Student: The target is a cupin type-2 domain-containing protein from the Patescibacteria group.

Target sequence: MQVIRLHDLPQVPASHENQKDPSVLKQILLRREDLALGRIQMINWAILLPGKSFRLHSHEDMEEVFIILGGKAEITVGEEKELLMKGDVVVIPERSIHTMKNVTAKAVTYLVIGIARERGGKTVIV

Starting minibinder: GPPRLPPDSPEQRELRRFARRFLAELEARPVSPEEIQRALRELARLAERARDGSIARSAERLANYLDPDEAQDVALYLAQRVLAEN

Predicted structure:
Amino acid sequence: MQVIRLHDLPQVPASHENQKDPSVLKQILLRREDLALGRIQMINWAILLPGKSFRLHSHEDMEEVFIILGGKAEITVGEEKELLMKGDVVVIPERSIHTMKNVTAKAVTYLVIGIARERGGKTVIV
Amino acid sequence: GPPRLPPDSPEQRELRRFARRFLAELEARPVSPEEIQRALRELARLAERARDGSIARSAERLANYLDPDEAQDVALYLAQRVLAEN
């Protein structure tokens, strides 16, 4: 049995962000090498800071699943916009340009799951 | 997604006019969570008439799951979003 405890993990700026003034902070819960089977590339615990949005970007050869654990956010994928709140799940297809905006004064807490056919998932900043 | 009505349609103008009045009210004085909920439901109705499905769904969900502590934030967000989208 392997147990990952959030408290033990360093909080770092998300890779798609400006490292000096990030809108998203993350803790890496799992990486591909921690798993024996499947197509999961990573699972991250992410926080989108109050009133912030993250940089518009996409991922090559990786889809992402966002699971909203708290807060309210507007997700934009291509030209589609939706409001997300606690318990909502969005699937962002590979190569889809996306951003998310925190629409309140509370942090948005969410899980990010990266899924690919192979090792990969290069981030492309727009 | 389904096409919005044109920006100059009566339905789109009515939606924006309501959003402008609501935004002005929010900026002028405290608005109760109950009044905000009613305004969000009216925004949803007007957005459906204008065929703005994204605004309509957002307004309805915000009204149905309105947190009193966030009411001002979500009301400002949605009113401003309506006015930003022509």
């Amino acid at each position: 049995m392997q147990v990952i405890r959030l408290h033990d993990l360093p909080q770092v700026p998300a890779s798609h962000e400006n490292q000096k003034d990030p809108s998203v902070l993350k803790q890496i819960l799992l990486r591909r090498e921690d798993l024996a089977l499947g197509r999961i590339q990573m699972i991250n615990w992410a926080i989108l800071l109050p009133g912030k949005s993250f940089r518009l970007h996409s991922h090559e050869d990786m889809e992402e699943v966002f699971i909203i654990l708290g807060g309210k956010a507007e997700i934009t994928v291509g030209e589609e916009k939706e409001l997300l709140m606690k318990g909502d799940v969005v699937v962002i297809p590979e190569r889809s340009i996306h951003t998310m905006k925190n629409v309140t004064a509370k942090a948005v807490t969410y899980l990010v799951i990266g899924i690919a056919r192979e090792r990969g998932g290069k981030t492309v900043i727009v | 997604g389904p096409p919005r009505l044109p920006p100059d349609s009566p339905e789109q103008r009515e939606l924006r006019r309501f959003a402008r009045r609501f935004l002005a009210e929010l900026e002028a004085r405290p608005v109760s969570p109950e009044e905000i909920q009613r305004a969000l439901r009216e925004l949803a109705r007007l957005a459906e008439r204008a065929r703005d499905g994204s605004i309509a769904r957002s307004a309805e969900r915000l009204a149905n799951y309105l947190d009193p502590d966030e009411a001002q934030d979500v009301a400002l967000y949605l009113a401003q979003r309506v006015l930003a989208e022509n």

Tutor: All the structures and binding outcomes we discuss are computed predictions, and none is a measurement.

Student: What do the binder mutations Tyr65Arg and Glu70Phe do?

Tutor: The modelled interface deteriorates sharply. In the starting design, Tyr65 on helix 3 rests against the target's Met85, while Glu70 on helix 4 forms salt bridges with the target's Lys72 and Lys106. Phenylalanine cannot pair with those charges, which may contribute. The candidate has no reliable placement, so its own contacts are unknown.

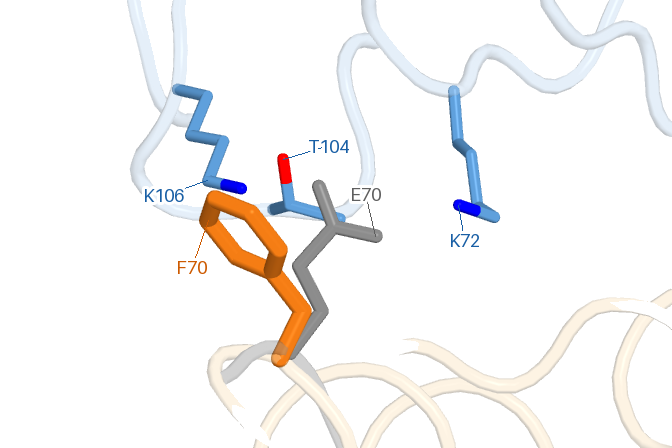
Glu70Phe is overlaid on the starting pose, with the old side chain gray, the new one orange, and target Lys72, Thr104 and Lys106 blue. These views use one predicted model apiece and draw its polar contacts as dashes; a bond that most other predictions lack is treated as absent in the text.

Student: Back on the starting design, what about Glu70Lys with Asp73His?

Tutor: They are expected to reduce affinity greatly. No clear binding mode emerges, but Lys70 would bring a positive charge to the target's lysines. Histidine might also disturb the binder's Asp73 contacts: packing against target Thr104 and a hydrogen bond to the backbone of target Ala105.

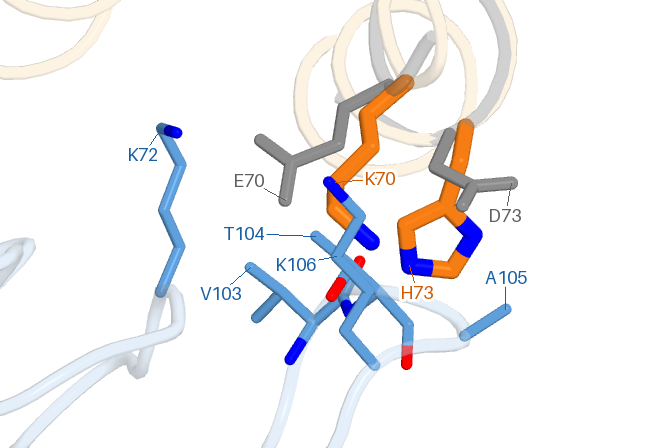
Glu70Lys and Asp73His are overlaid on the starting pose beside target Lys72 and Val103 through Lys106.

Student: And Arg61Ile with Glu70His?

Tutor: That pair is expected to hurt badly, and the binder's position becomes uncertain. Arg61, on helix 3, lies against target Met85 and pairs with target Asp88. Isoleucine is uncharged and histidine mostly neutral, so both helices probably lose salt bridges.

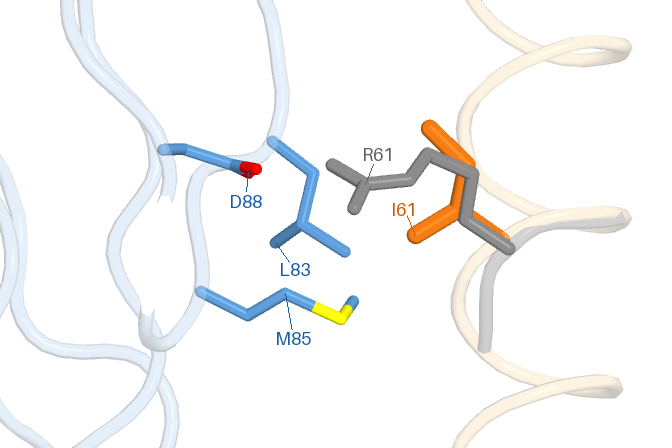
Arg61Ile is superimposed on the starting pose near target Leu83, Met85 and Asp88.

Student: How do Arg57Asn and Tyr77Gln fare?

Tutor: The modelled interface is much worse, with no dependable pose. Arg57 on helix 3 pairs with target Glu82, which short, neutral asparagine is unlikely to reproduce. Tyr77 on helix 4 hydrogen-bonds to target Glu74 and packs against it and Val103. Glutamine can hydrogen-bond but lacks the broad ring.

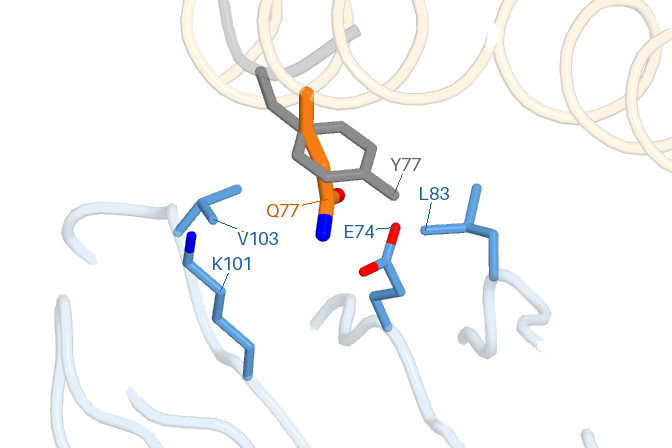
Tyr77Gln appears with target Glu74, Leu83, Lys101 and Val103.

Student: What happens with Leu66Ala and Tyr77His?

Tutor: Predicted affinity falls steeply, and the docking is unresolved. The binder's Leu66 sits in a loop without lasting target contact. Histidine keeps a ring at position 77, but may be too short to reach target Glu74 as the tyrosine hydroxyl does.

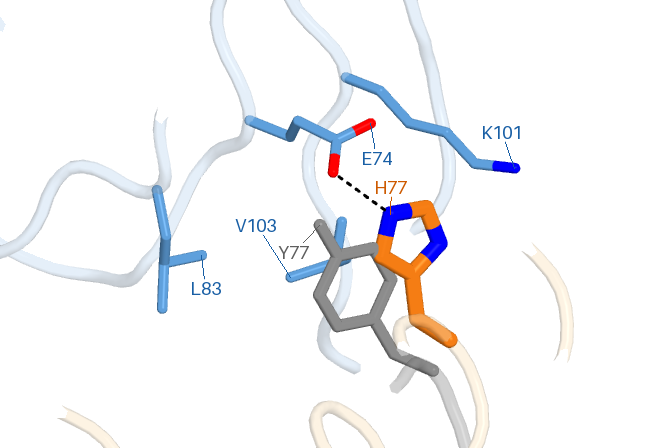
Tyr77His is shown among target Glu74, Leu83, Lys101 and Val103.

Student: Suppose the mutations are Arg61Val and Glu85Lys.

Tutor: They are expected to hurt severely. The complex is too uncertain to read, but valine cannot keep the bridge to target Asp88. Glu85 on helix 4 only grazes target Lys81, though reversing its charge could add repulsion.

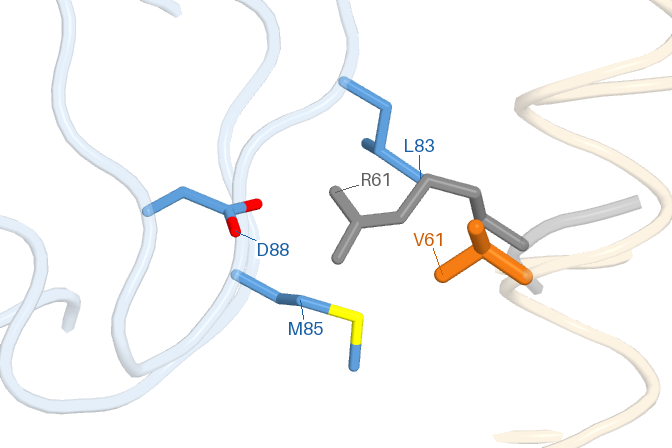
Arg61Val is drawn with target Leu83, Met85 and Asp88.

Student: And Arg61Val alongside Arg57Leu?

Tutor: The modelled interface deteriorates greatly, leaving no trustworthy arrangement. The original arginines complement the target's acidic Glu82 and Asp88. Hydrophobic replacements would leave those charges without their partners.

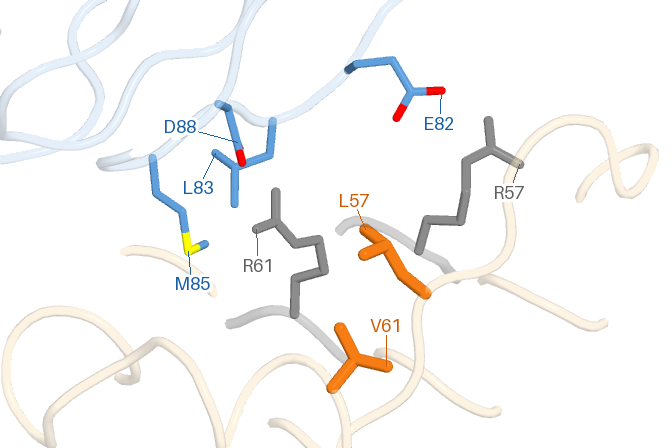
Arg57Leu and Arg61Val are overlaid on the starting pose by target Glu82, Leu83, Met85 and Asp88.

Student: What about Arg61Tyr with Tyr77Leu?

Tutor: A large loss of affinity is expected, and the binder cannot be placed with confidence. Both new side chains offer packing surface, but Tyr61 lacks the charge for target Asp88, and Leu77 cannot hydrogen-bond to target Glu74.

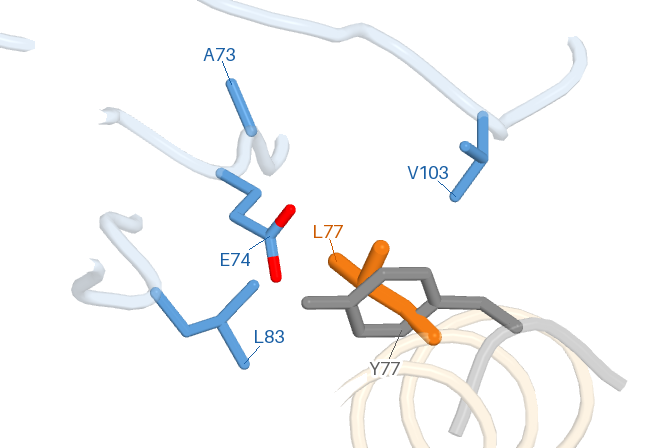
Tyr77Leu appears beside target Ala73, Glu74, Leu83 and Val103.

Student: How does the candidate with Leu62Phe and Glu70Trp compare?

Tutor: Its modelled interface is far poorer, with no settled geometry. Leu62 on helix 3 fits against target Lys72 and Leu83. Larger rings could crowd that area, and tryptophan also removes the acid facing the target's lysines.

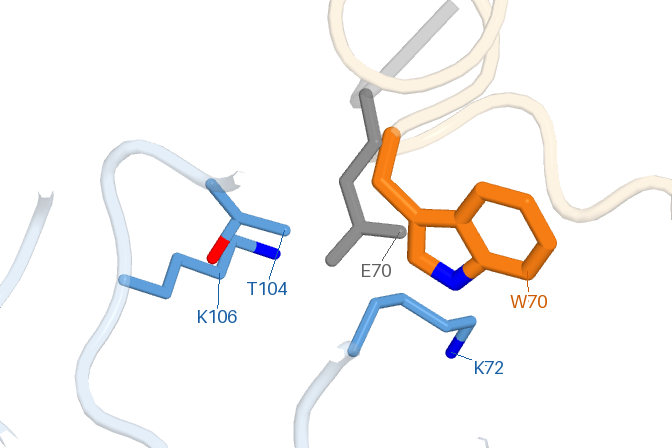
Glu70Trp is shown with target Lys72, Thr104 and Lys106.

Student: What comes of Ser54Val and Val74Asp?

Tutor: They are expected to reduce affinity, and the placement is doubtful. Ser54 on helix 3 hydrogen-bonds to the backbone of target Lys81, and valine has no hydroxyl for that. Val74 on helix 4 just brushes target Lys72 and Thr104; aspartate there might pay a cost for partly burying its charge.

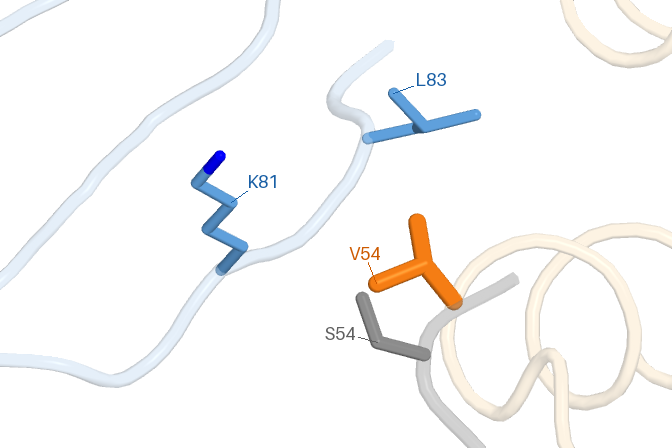
Ser54Val is drawn near target Lys81 and Leu83.

Student: And Tyr77His combined with Glu85Arg?

Tutor: The pair is expected to hurt considerably, with no clear pose. Histidine may again miss target Glu74, while arginine brings a like charge toward target Lys81. Tyr77His has now fared poorly with different partners, which casts suspicion on it without isolating it.

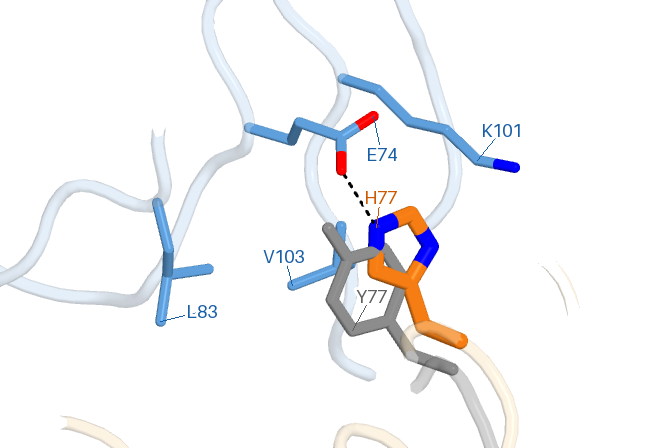
Tyr77His appears with target Glu74, Leu83, Lys101 and Val103.

Student: What do Ser58Ile and Arg61Met do?

Tutor: The modelled interface deteriorates, and the new contacts are uncertain. Ser58 on helix 3 lightly touches target Leu83, where isoleucine would add bulk. Methionine could preserve packing against target Met85, but not the salt bridge to Asp88.

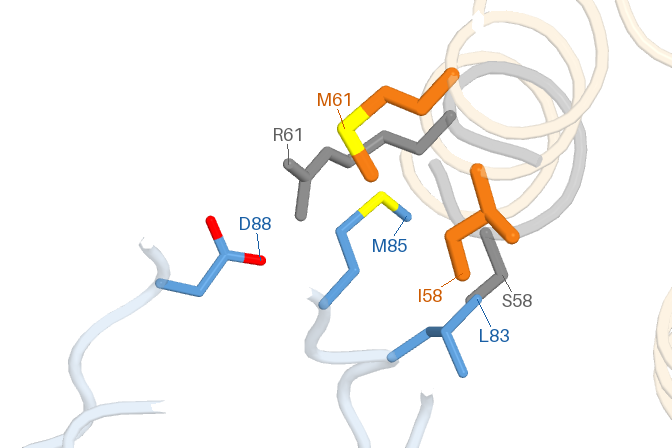
Ser58Ile and Arg61Met are shown beside target Leu83, Met85 and Asp88.

Student: How about Glu70Arg with Tyr77Gln?

Tutor: Expected affinity drops a long way. Without a reliable pose, I can only infer that arginine repels target Lys72 and Lys106, while glutamine gives up ring packing against target Val103. The start remains the best design so far.

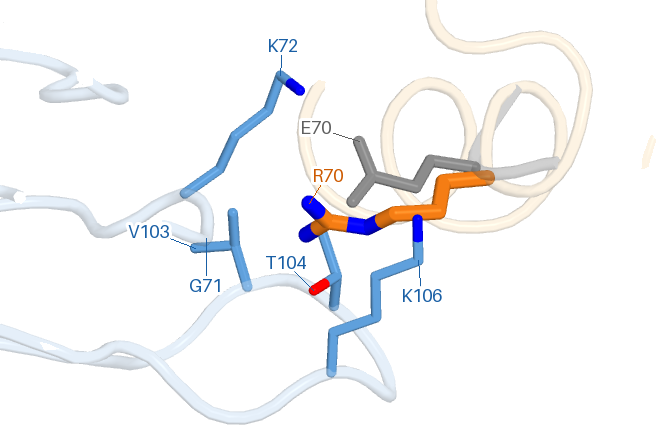
Glu70Arg is overlaid on the starting pose near target Gly71, Lys72, Val103, Thr104 and Lys106.

Student: And Glu60Ser with Glu70Asp?

Tutor: The modelled interface improves, making this the best design so far. Asp70 keeps the negative charge on a shorter side chain, still pairing with target Lys72 and touching Thr104. It gives up the bridge to target Lys106, but the binder's Asp69 gains one, so the acids seem to share the lysines differently. Position 60 on helix 3 has no stable target contact before or after, yet neither mutation can take sole credit.

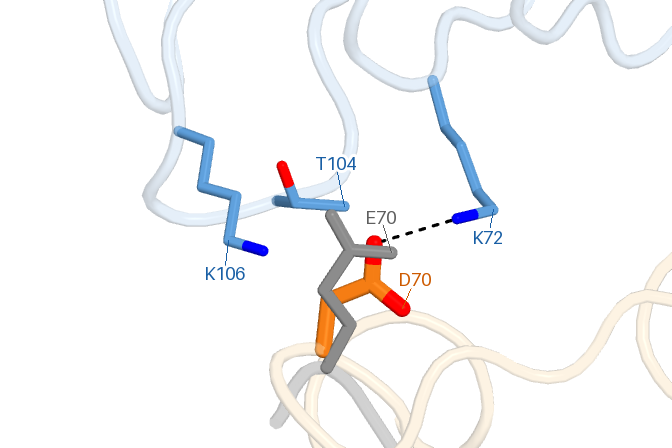
Glu70Asp is drawn with target Lys72, Thr104 and Lys106.

Student: Carrying both forward, what do Tyr65Arg and Leu66Ala do?

Tutor: They are expected to hurt. Arg65 retains the packing against target Met85 and adds a hydrogen bond to the backbone of target Lys86, while Ala66 stays out of steady contact. Helix 3 also gains contacts with target Leu83 and Met85, so the contacts do not explain the decline.

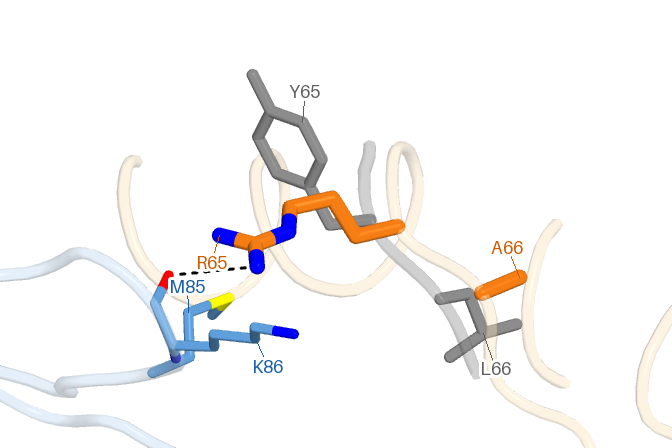
Tyr65Arg and Leu66Ala appear with target Met85 and Lys86.

Student: What if the best design so far takes Arg61Val and Val74Thr instead?

Tutor: The modelled interface deteriorates markedly. Val61 still meets target Met85, but the bridge to Asp88 is gone. Val74 packs against target Lys72 in the best design so far, whereas the more polar Thr74 only skims it, Val103 and Thr104. Either loss could matter.

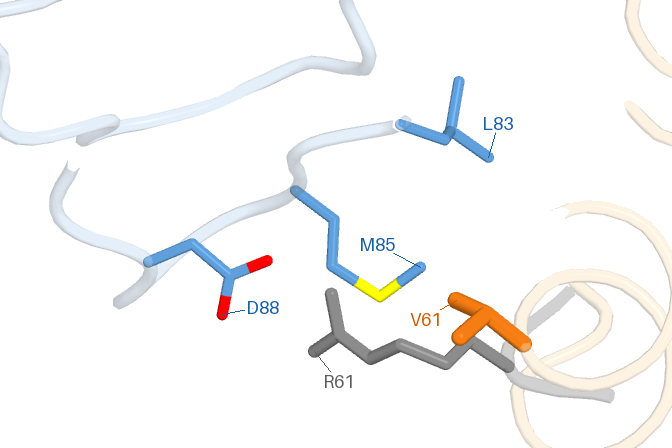
Arg61Val is shown near target Leu83, Met85 and Asp88.

Student: And Arg61Ala with Asp73Arg?

Tutor: These are expected to reduce affinity sharply, and no convincing complex emerges. Alanine lacks the reach and charge for target Asp88. On helix 4, a long, positive arginine may not fit where Asp73 meets target Thr104 and the Ala105 backbone.

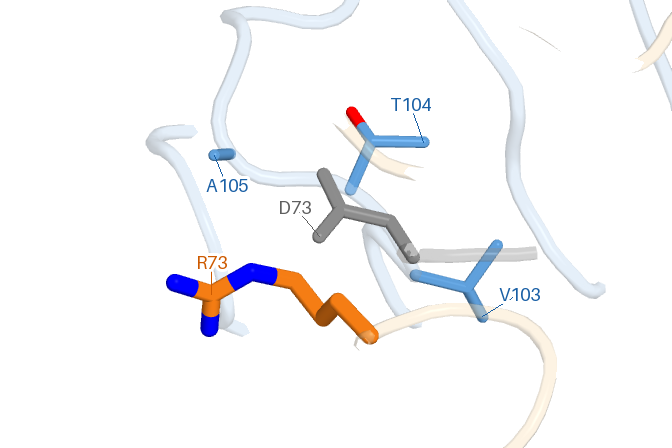
Asp73Arg is drawn beside target Val103, Thr104 and Ala105.

Student: What about Leu66Ala with Pro68Glu?

Tutor: They are expected to enhance affinity greatly, and both join the best design so far. Pro68 has no steady target contact, but Glu68 reaches from the loop to pair with target Lys72. The binder's Asp70, Val74 and Tyr77 gain packing against target Lys106, Leu83 and Lys101, respectively, while its Asp67 loses a bridge to Lys106. Ala66 still makes no lasting contact. The added acid plausibly suits this basic patch, though either mutation might also reshape the loop.

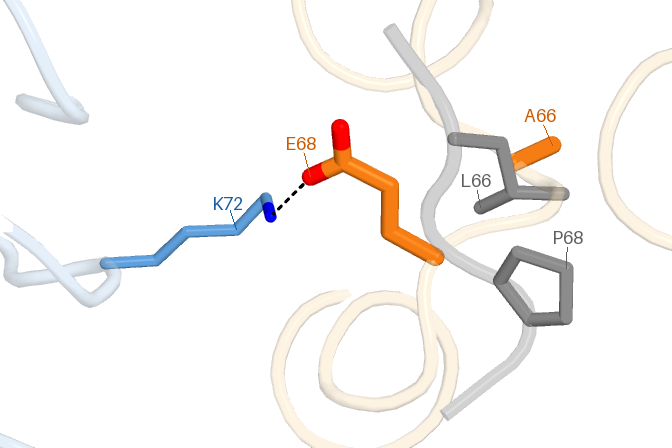
Pro68Glu and Leu66Ala are shown with target Lys72.

Student: From there, how do Leu62Trp and Tyr77Gly fare?

Tutor: The modelled interface deteriorates severely, and the binder's placement is undetermined. Glycine removes the side chain that hydrogen-bonds to target Glu74 and covers Lys101 and Val103, and it may loosen helix 4. Tryptophan may be too large for leucine's place against target Lys72 and Leu83.

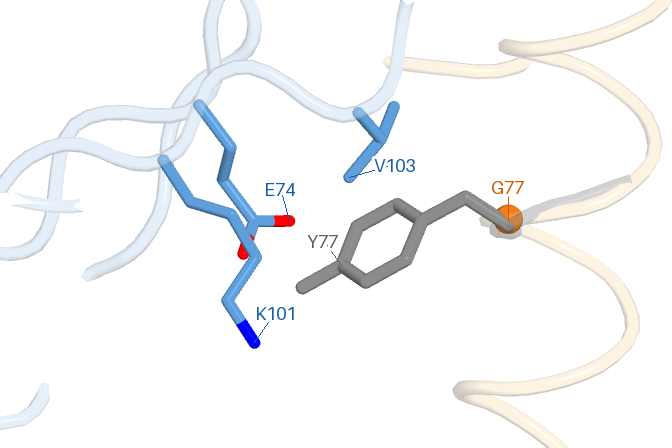
Tyr77Gly is overlaid on the earlier design's pose beside target Glu74, Lys101 and Val103.

Student: Which design is best overall?

Tutor: The one carrying Glu60Ser, Leu66Ala, Pro68Glu and Glu70Asp. Its interface is predicted with confidence and improves greatly on the start.

Its sequence is: GPPRLPPDSPEQRELRRFARRFLAELEARPVSPEEIQRALRELARLAERARDGSIARSASRLANYADEDDAQDVALYLAQRVLAEN

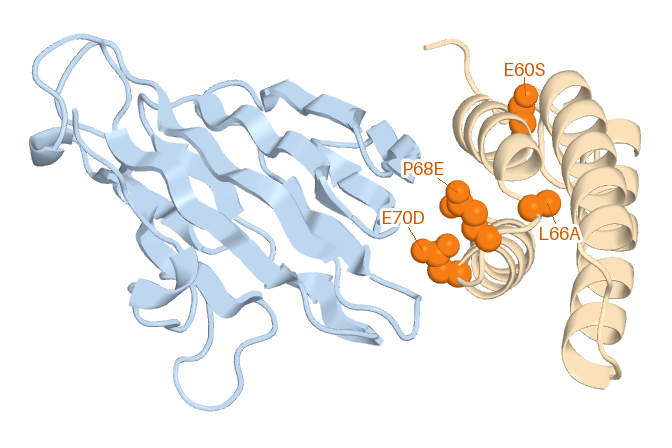
The final complex shows the target in pale blue, the binder in pale orange, and the side chains changed from the start as orange spheres.

Student: So what does this target want from a binder?

Tutor: The predictions favor acidic side chains facing the target's loop residues Lys72 and Lys106. In the final binder, Glu68 pairs with the former, Asp69 with the latter and Asp70 with both, while Asp73 hydrogen-bonds to the target's Ala105 backbone.

Along the target's strands, the favored charge reverses: binder Arg57, Arg61 and Arg81 pair with target Glu82, Asp88 and Glu74, respectively. Binder Tyr77 supplies both a ring and a hydrogen bond, and Ser54 engages the target's Lys81 backbone. Modestly sized Ser58, Leu62 and Val74 gather around target Leu83, and Tyr65 covers target Met85.

The predictions argue against removing the acid at binder position 70, replacing Arg61 or Tyr77, and putting large rings at 62. Every candidate changes two residues together, so these recurring patterns are firmer guides than the verdict on any single mutation.